User: What surface does this minibinder cover on its target, speckle-type POZ protein B-like from Microplitis?

Target: MTHDYEELYNTKMGCDTIINVGDKEFQAHKTILMARSPVLAAMFYHDMIEKKENKISIPDITPETFEKVLKYIYTDEITDLDADAERLLEAADKYQLQSLKEMCQESLSGTLTVDNALKIMTLADRHSAKDLLEFTIDYMASKIKDIIVTEDFQVLEKSNVTEVFGLIKKLSSHK

Starting binder: QYMSREELRETFGDLSIPRLRGIMILTNKYMNIMLRKNPGARKKAVFKYYKRQFDVATDLFMEKVNQ

A model of the two together, with the target as the first chain:
């Protein structure tokens, strides 16, 4: 079944839409995209009602990342997932590709280190990656000795003194 | 494995005021993230451990600024 869709992806037979991503155009099948992504469905529905161009534009994603997402939509497969997991997580969240989002979370969990943990936690929070967020929170809690010597933590050392006094005052009122 | 308050005091005890401040901000930020995502997070062991880290760092911070 996925091999047949991969062939359709490769041949572009029956394509009925153009997707503009940066300077690149991608041909695709509207119904396949609309079935797989609620966000792409809404974008095509908007075009059908207002512009009738059979075209959409994808901002904020590189052509290279979008090509991987497009192939995933047709095949359920992703090449070089670990290398691009951060960008793919962002794209999967934006286009509501839940299974791809879960795959990215597993990849990021497997490559978590003390040096990238603050970045990954921020990414997981921003994109509502609940499983990755929980995993990263647990990881960071157990690694406080290692995290406090990282370069990313040293940025926090420049923190606002007023902010810290506010935290202390708040704790005193709640104890 | 989570450290006790005594183990955390030992671990944080020689840290500078800026580093103690960093721990307070970091642990408070992540406790707030957990509460935003799940109001019941206060009952979770990991939340209680972040709070322990925050409390120990705060105690040491206050001891050092009062010297």
């Amino acid at each position: 079944m996925t091999h047949d869709y991969e062939e359709l992806y490769n041949t572009k037979m029956g394509c009925d839409t153009i997707i503009n991503v940066g300077d690149k155009e991608f041909q695709a099948h509207k119904t396949i995209l609309m079935a797989r992504s609620p966000v792409l469905a809404a974008m095509f529905y908007h075009d059908m009602i207002e512009k009738k161009e059979n075209k959409i534009s994808i901002p904020d994603i590189t052509p290279e990342t979008f090509e991987k997402v497009l192939k995933y939509i047709y095949t359920d497969e992703i090449t070089d997932l670990d290398a691009d997991a951060e960008r793919l997580l962002e794209a999967a969240d934006k286009y509501q590709l839940q299974s791809l989002k879960e795959m990215c979370q597993e990849s990021l969990s497997g490559t978590l280190t003390v040096d990238n943990a603050l970045k990954i936690m921020t990414l997981a929070d921003r994109h509502s990656a609940k499983d990755l967020l929980e995993f990263t929170i647990d990881y960071m809690a157990s690694k406080i000795k290692d995290i406090i010597v990282t370069e990313d933590f040293q940025v926090l050392e420049k923190s606002n003194v007023t902010e810290v006094f506010g935290l202390i005052k708040k704790l005193s009122s709640h104890k | 494995q989570y450290m006790s308050r005594e183990e955390l005091r030992e671990t944080f005890g020689d840290l500078s005021i800026p580093r103690l401040r960093g721990i307070m901000i970091l642990t408070n930020k992540y406790m707030n993230i957990m509460l935003r995502k799940n109001p019941g997070a206060r009952k979770k062991a990991v939340f209680k451990y972040y709070k322990r880290q925050f409390d120990v760092a705060t105690d040491l911070f206050m001891e050092k600024v009062n010297q």

Expert: It covers a helical, largely hydrophobic surface that includes Met121, Ile137, Ile144, Phe153 and Leu167, with charged residues such as Asp125, Lys145 and Glu157 alongside. Residues numbered above 100 are the target's, and the rest are the binder's. Every structure and binding effect here is computed, not measured.

User: How does the starting design respond to p.Tyr50Met, p.Gln53Trp and p.Thr58Trp?

Expert: Predicted binding is weaker. In binder helix 3, Tyr50 hydrogen-bonds to the target backbone at Ile137 and Ala141, Gln53 does so at Ala141, and Thr58 only grazes Ile168 and Leu171. The mutant cannot be placed reliably, so lost hydrogen bonds and added bulk are only possible causes.

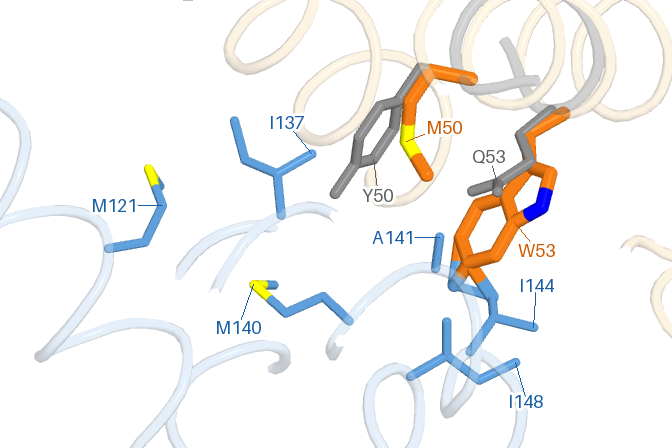
Mutations p.Tyr50Met and p.Gln53Trp near Ile137 and Ala141, with old side chains gray, new ones orange and target residues blue. Each close-up shows one of several predicted models, with close polar atoms joined by dashes; the text follows the consensus of the predictions, so the two can differ.

User: What about p.Ile23Trp, p.Met24Val and p.Tyr50Phe?

Expert: This mutant underperforms the start in silico. In binder helix 2, Ile23 ordinarily rests against Ile148 and Phe153, and Met24 against Val164 and Ile168. Both change size, while Phe50 lacks tyrosine's hydrogen-bonding hydroxyl. Any of these could matter, and the new contacts are uncertain.

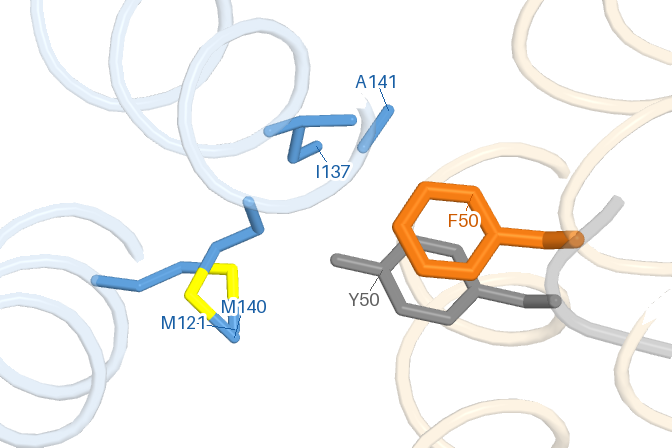
Mutation p.Tyr50Phe beside target Ile137, Met140 and Ala141.

User: And p.Phe12Ile, p.Tyr50His and p.Phe54Leu?

Expert: The modelled interface deteriorates. Phe12, in binder helix 1, originally covers Ile144, while Phe54 covers Leu167 and Leu171. Smaller replacements may bury less surface, and histidine may fall short of the backbone that Tyr50 reaches, but no dependable pose confirms this.

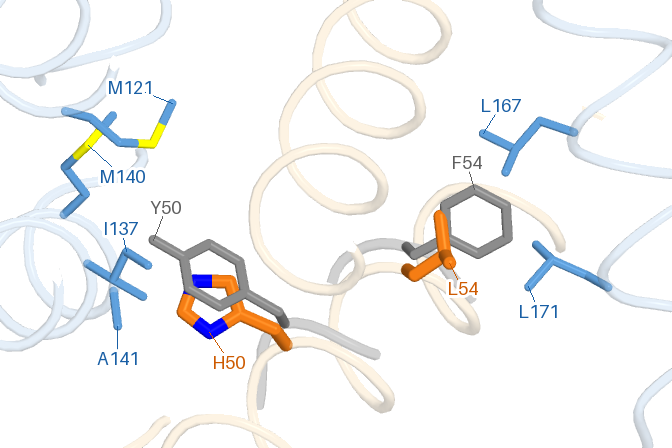
Mutations p.Tyr50His and p.Phe54Leu with target Ile137, Ala141, Leu167 and Leu171.

User: What comes of p.Ile23Glu, p.Ile25Phe and p.Phe54Tyr?

Expert: The mutant is expected to be a weaker binder. It puts a charge where Ile23 meets hydrophobic residues, a ring where Ile25 fits against Val164 and Leu167, and a hydroxyl on Phe54. Burying polar groups is usually costly, though the mutant's placement is too doubtful to establish a cause.

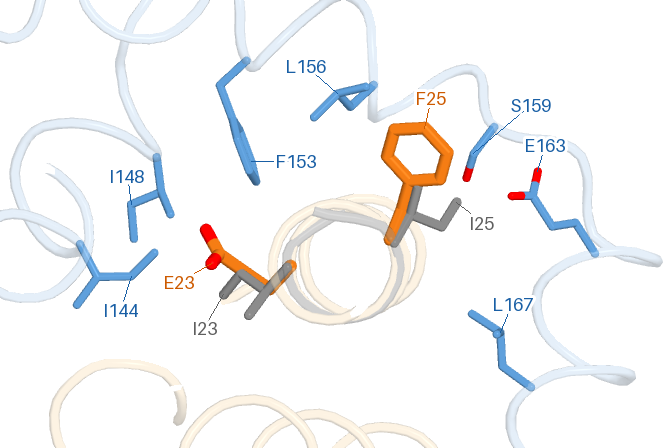
Mutations p.Ile25Phe and p.Ile23Glu, laid onto the earlier pose, near target Ile148, Phe153 and Leu167.

User: How about p.Gly22Ile, p.Ile23Trp and p.Val46Arg?

Expert: The modelled interaction gets weaker, so the start remains the incumbent, the best design so far. Gly22 skims Phe153 and Leu156, and Val46 leans on Ile137. Enlarging positions 22 and 23 together could crowd the interface, and arginine may suit Ile137 poorly. The new geometry is unresolved.

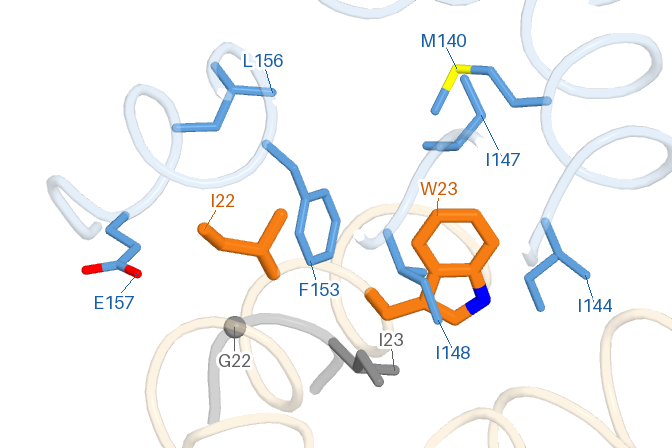
Mutations p.Ile23Trp and p.Gly22Ile near target Ile148, Phe153 and Leu156.

User: What do p.Asn28Arg, p.Met34Phe and p.Arg36Ala do?

Expert: Predicted binding is much stronger, and this mutant becomes the incumbent. The local contacts in helix 2 do not explain it: Arg28 only brushes Leu167, which Asn28 packed against, Phe34 meets Ile137 more lightly than Met34 did, and Ala36 gives up a salt bridge to Asp125. However, the binder shifts, bringing Phe12 onto Ile148 and Leu26 onto Met121 and Met140 while shedding some other contacts. That repacking may help, but no single mutation can take the credit.

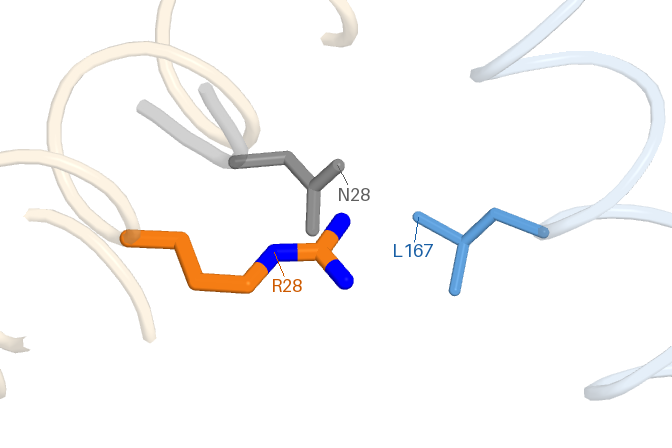
Mutation p.Asn28Arg beside target Leu167.

User: On that background, what about p.Arg19Leu, p.Tyr30Val and p.Gln53Met?

Expert: The modelled interface deteriorates sharply. In the incumbent, Arg19 pairs with Glu157 and bonds to the Ile148 backbone, Tyr30 lies against Ile137, Met140 and Ala141, and Gln53 bonds to the Ala141 backbone. The replacements cannot make those polar links, and valine offers less surface. Without a trustworthy pose, their shares of the loss are unclear.

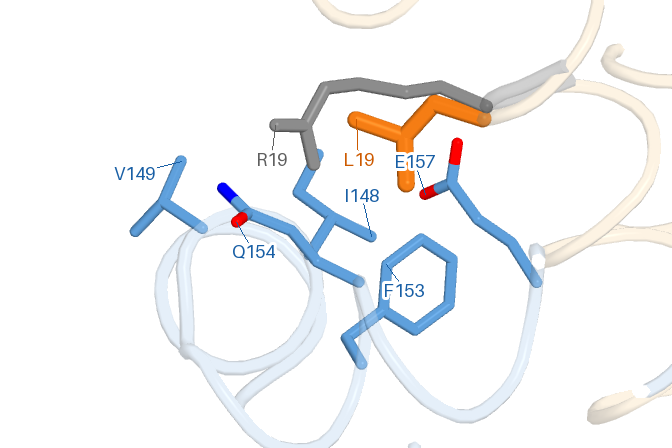
Mutation p.Arg19Leu, laid onto the earlier pose, near target Ile148 and Glu157.

User: What happens with p.Thr11Asp, p.Ala36Arg and p.Lys37His?

Expert: This mutant outperforms the incumbent by a wide margin in silico and replaces it. Asp11 keeps threonine's contact with Lys145, adding a salt bridge and a backbone hydrogen bond. Arg36 restores the bridge to Asp125. Lys37's bridges to Asp131 and Glu134 give way to His37 hydrogen-bonding with Asp125 and nestling against Ser128 and Leu133. The binder shifts again, with Phe12 leaving Ile144 and Ile148 for Lys145. Better polar pairing plausibly contributes, although the mutations' effects are not separated.

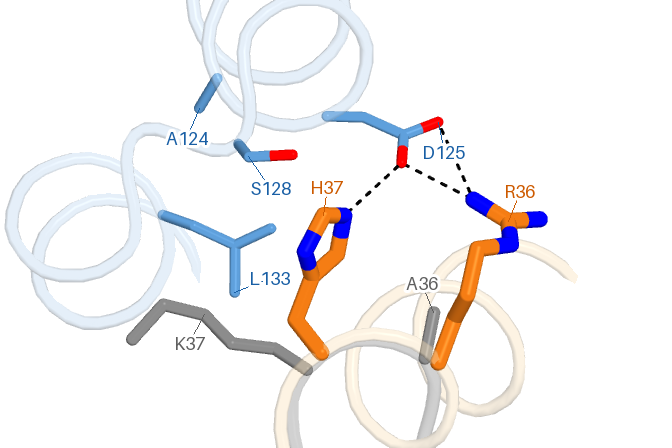
Mutations p.Lys37His and p.Ala36Arg near target Asp125, Ser128 and Leu133, with the old binder laid onto the new pose.

User: And p.Gly22Arg alone?

Expert: Predicted binding is about the same, so Gly22 stays. Where glycine hardly reaches Ile148 and Phe153, arginine lies along both and forms a salt bridge with Glu157. Losses elsewhere, including Leu26 against Ile148 and Thr27 against Ile144, may cancel the gain.

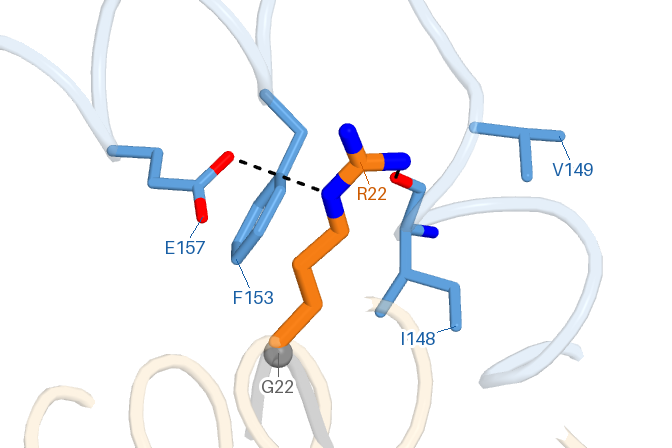
Mutation p.Gly22Arg with target Ile148, Phe153 and Glu157.

User: What does p.Tyr30Lys do?

Expert: It is expected to make a far weaker binder. Tyr30 sits against Leu118, Met121 and Met140, whereas Lys30 pairs with Asp131 in a different binding arrangement. The likely reason is that this hydrophobic patch accommodates a charge poorly, and the new salt bridge does not compensate.

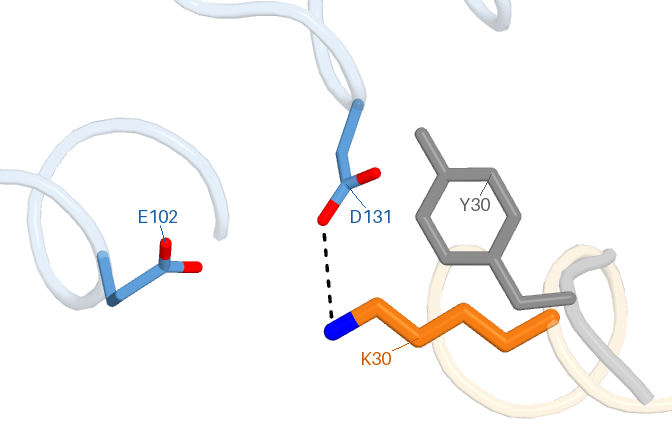
Mutation p.Tyr30Lys with target Glu102 and Asp131, the old binder laid onto the new pose.

User: How do p.Arg19Glu, p.Phe34Tyr and p.Met62Val fare?

Expert: The modelled interaction holds roughly steady, and the incumbent stays. Glu19 keeps arginine's contact with Ile148 but not Val149. Tyr34 preserves the ring's packing and adds a hydrogen bond to Glu134, while Val62 loses methionine's hold on Leu171. These gains and losses may balance.

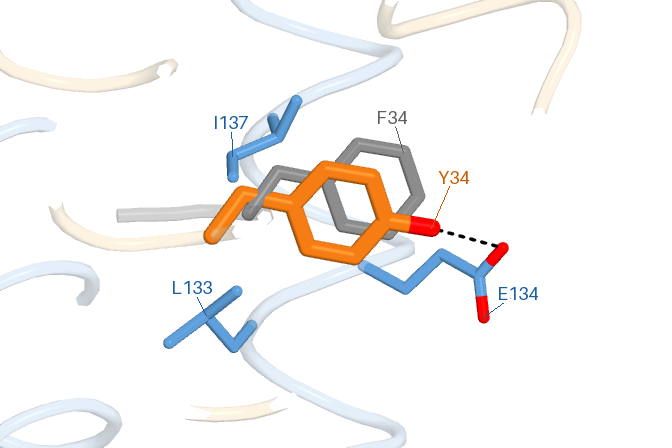
Mutation p.Phe34Tyr beside target Leu133, Glu134 and Ile137.

User: What about p.Tyr30Ile?

Expert: The modelled interface improves, making this the incumbent. Ile30 retains Met121 and Met140 and exchanges Leu118 for Ile137, while the binder's Ile33 gains contact with Leu133. A compact, branched hydrophobic side chain seems to fit this patch better than tyrosine's long ring.

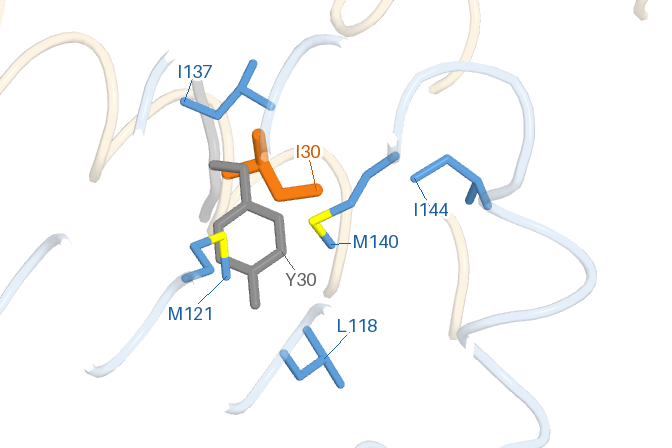
Mutation p.Tyr30Ile among target Leu118, Met121, Ile137 and Met140.

User: And p.Phe34Met?

Expert: It ties with the incumbent in silico, so Phe34 is kept. Phenylalanine touches Glu134 and Ile137, and methionine only Ile137. Since the starting residue does about as well, the ring appears dispensable in this background.

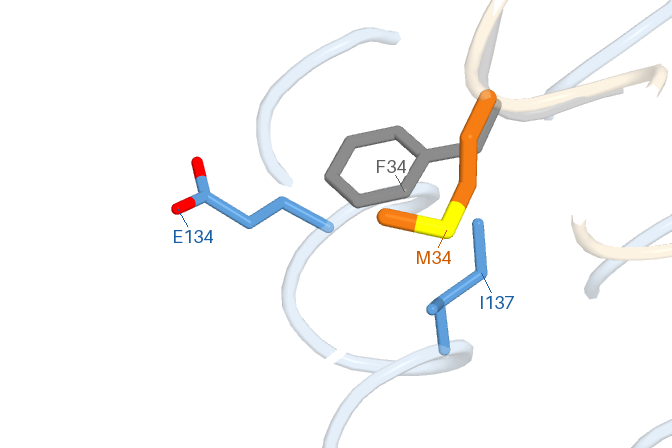
Mutation p.Phe34Met beside target Glu134 and Ile137.

User: What follows from p.Arg21Met, p.Ile23Val and p.Met24Ser?

Expert: Predicted binding hardly changes, and none is carried forward. Met21 stays on Ile168 but loses arginine's bridge to Glu157. Val23 keeps Ile144 but not Ile148, and Ser24 gives up most of methionine's contact with Leu167 and Leu171. The contacts do not explain why these losses are tolerated.

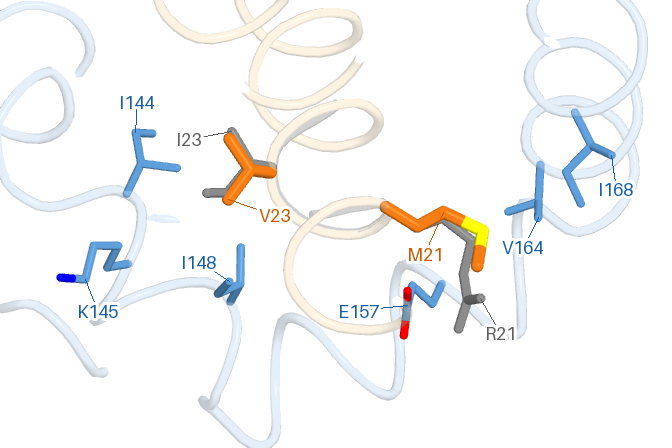
Mutations p.Arg21Met and p.Ile23Val near target Ile144, Ile148, Glu157 and Ile168.

User: How does p.Ile25Val compare?

Expert: The mutant is expected to bind about equally well, leaving Ile25 in place. Valine, a carbon smaller, loses Glu157 but still meets Phe153 and Val164, which suggests that it preserves the useful hydrophobic packing.

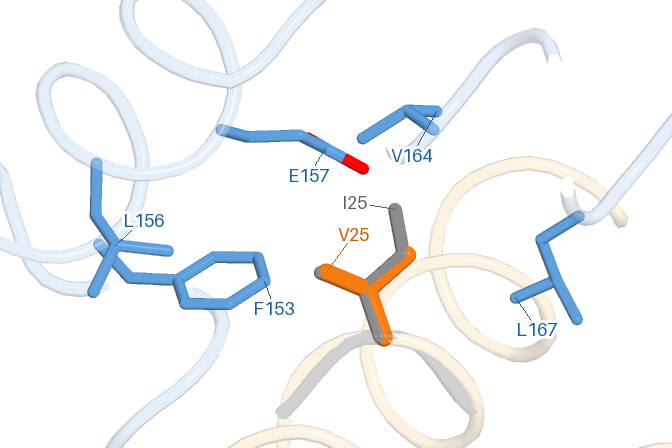
Mutation p.Ile25Val with target Phe153, Glu157 and Val164.

User: What about p.His37Leu, p.Val46His and p.Met62Gln?

Expert: This mutant underperforms the incumbent in silico. Leu37 keeps only Leu133, losing histidine's hydrogen bonds to Asp125 and its contact with Ser128. His46 meets Glu134 where valine met Ile137, and Gln62 bonds to the Leu171 backbone but lets go of Lys175. The lost Asp125 bonds are a plausible cause, though they are not tested alone.

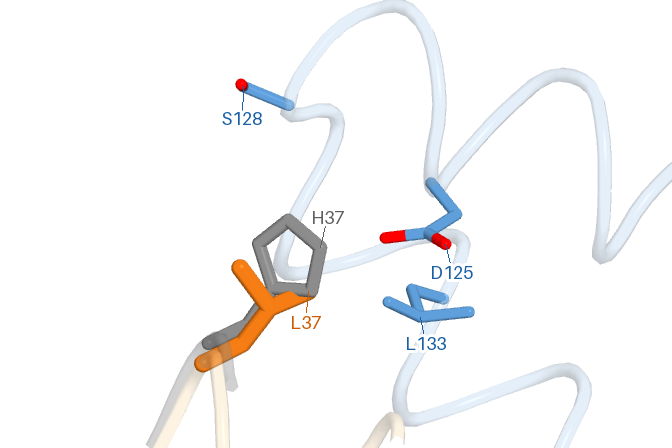
Mutation p.His37Leu beside target Asp125, Ser128 and Leu133.

User: And p.Arg21Glu, p.Arg28Glu and p.Phe61Tyr?

Expert: The modelled interface is about as good as before, so the incumbent stands. Glu21 puts a like charge near Glu157 in place of a salt bridge, while Glu28 replaces arginine's glancing contacts with a bridge to Lys170, perhaps offsetting it. Tyr61 loses phenylalanine's already faint contact with Leu171.

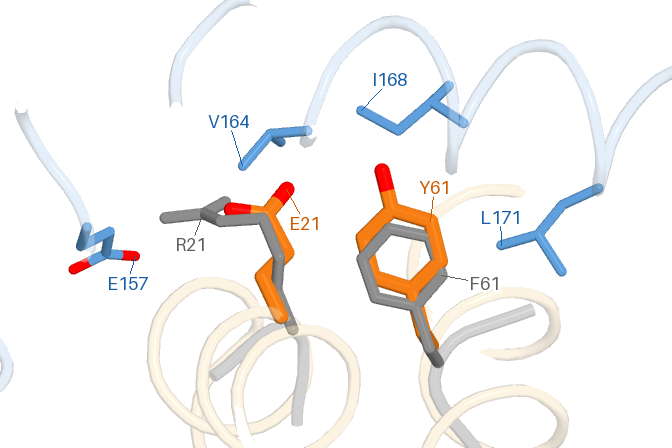
Mutations p.Arg21Glu and p.Phe61Tyr near target Glu157, Ile168 and Leu171.

User: What do p.Arg19Glu, p.Ile30Thr and p.Phe34Gln give?

Expert: Predicted binding is essentially level, and the incumbent is retained. Glu19 keeps Ile148 but loses Val149, Thr30 keeps Met121 and Ile137 but loses Met140, and Gln34 keeps Ile137 but loses Glu134. Threonine is uncharged and branched like isoleucine, which may be enough in this combination.

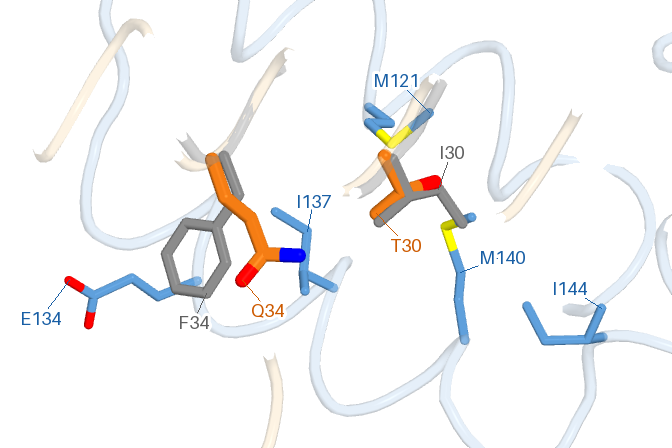
Mutations p.Ile30Thr and p.Phe34Gln near target Met121, Glu134, Ile137 and Met140.

User: Which design ranks highest overall?

Expert: The one carrying p.Thr11Asp, p.Asn28Arg, p.Tyr30Ile, p.Met34Phe and p.Lys37His, with Arg36 restored. It is expected to be a much stronger binder than the start, and its interface is predicted with confidence.

Final binder: QYMSREELREDFGDLSIPRLRGIMILTRKIMNIFLRHNPGARKKAVFKYYKRQFDVATDLFMEKVNQ

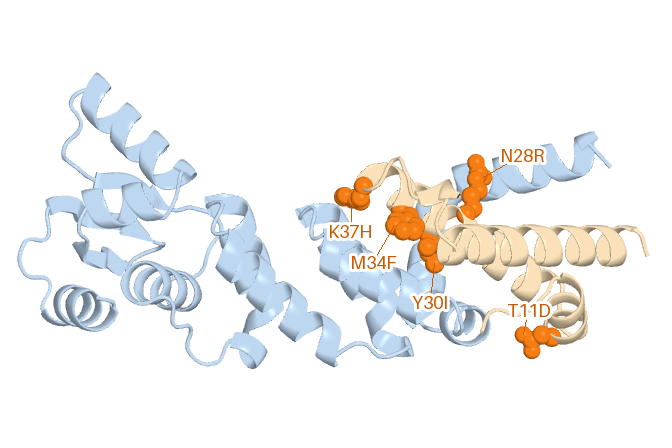
The whole final complex, with the target pale blue, the binder pale orange and side chains that differ from the start as orange spheres.

User: So what does this target want from a binder?

Expert: The predictions favor a hydrophobic face on binder helix 2, with Ile23, Ile25 and Leu26 covering the target around Ile144, Ile148 and Phe153, and Ile30 and Ile33 around Met121. Position 30 has the clearest evidence: isoleucine outperforms tyrosine, and lysine falls far behind.

Around that core, they favor matched polar partners, although these come from combined mutations: Asp11 for target Lys145, Arg36 and His37 for Asp125, and Tyr50 and Gln53 for the backbone around Ala141. Positions 21, 28 and 34 accept varied side chains, and an extra salt bridge from position 22 brings no net predicted gain.

The models argue against a positive charge at position 30. Less directly, they also disfavor replacing Tyr50, Gln53 or Phe54, or putting tryptophan or glutamate at position 23, since every mutant that includes such a change has weaker predicted binding.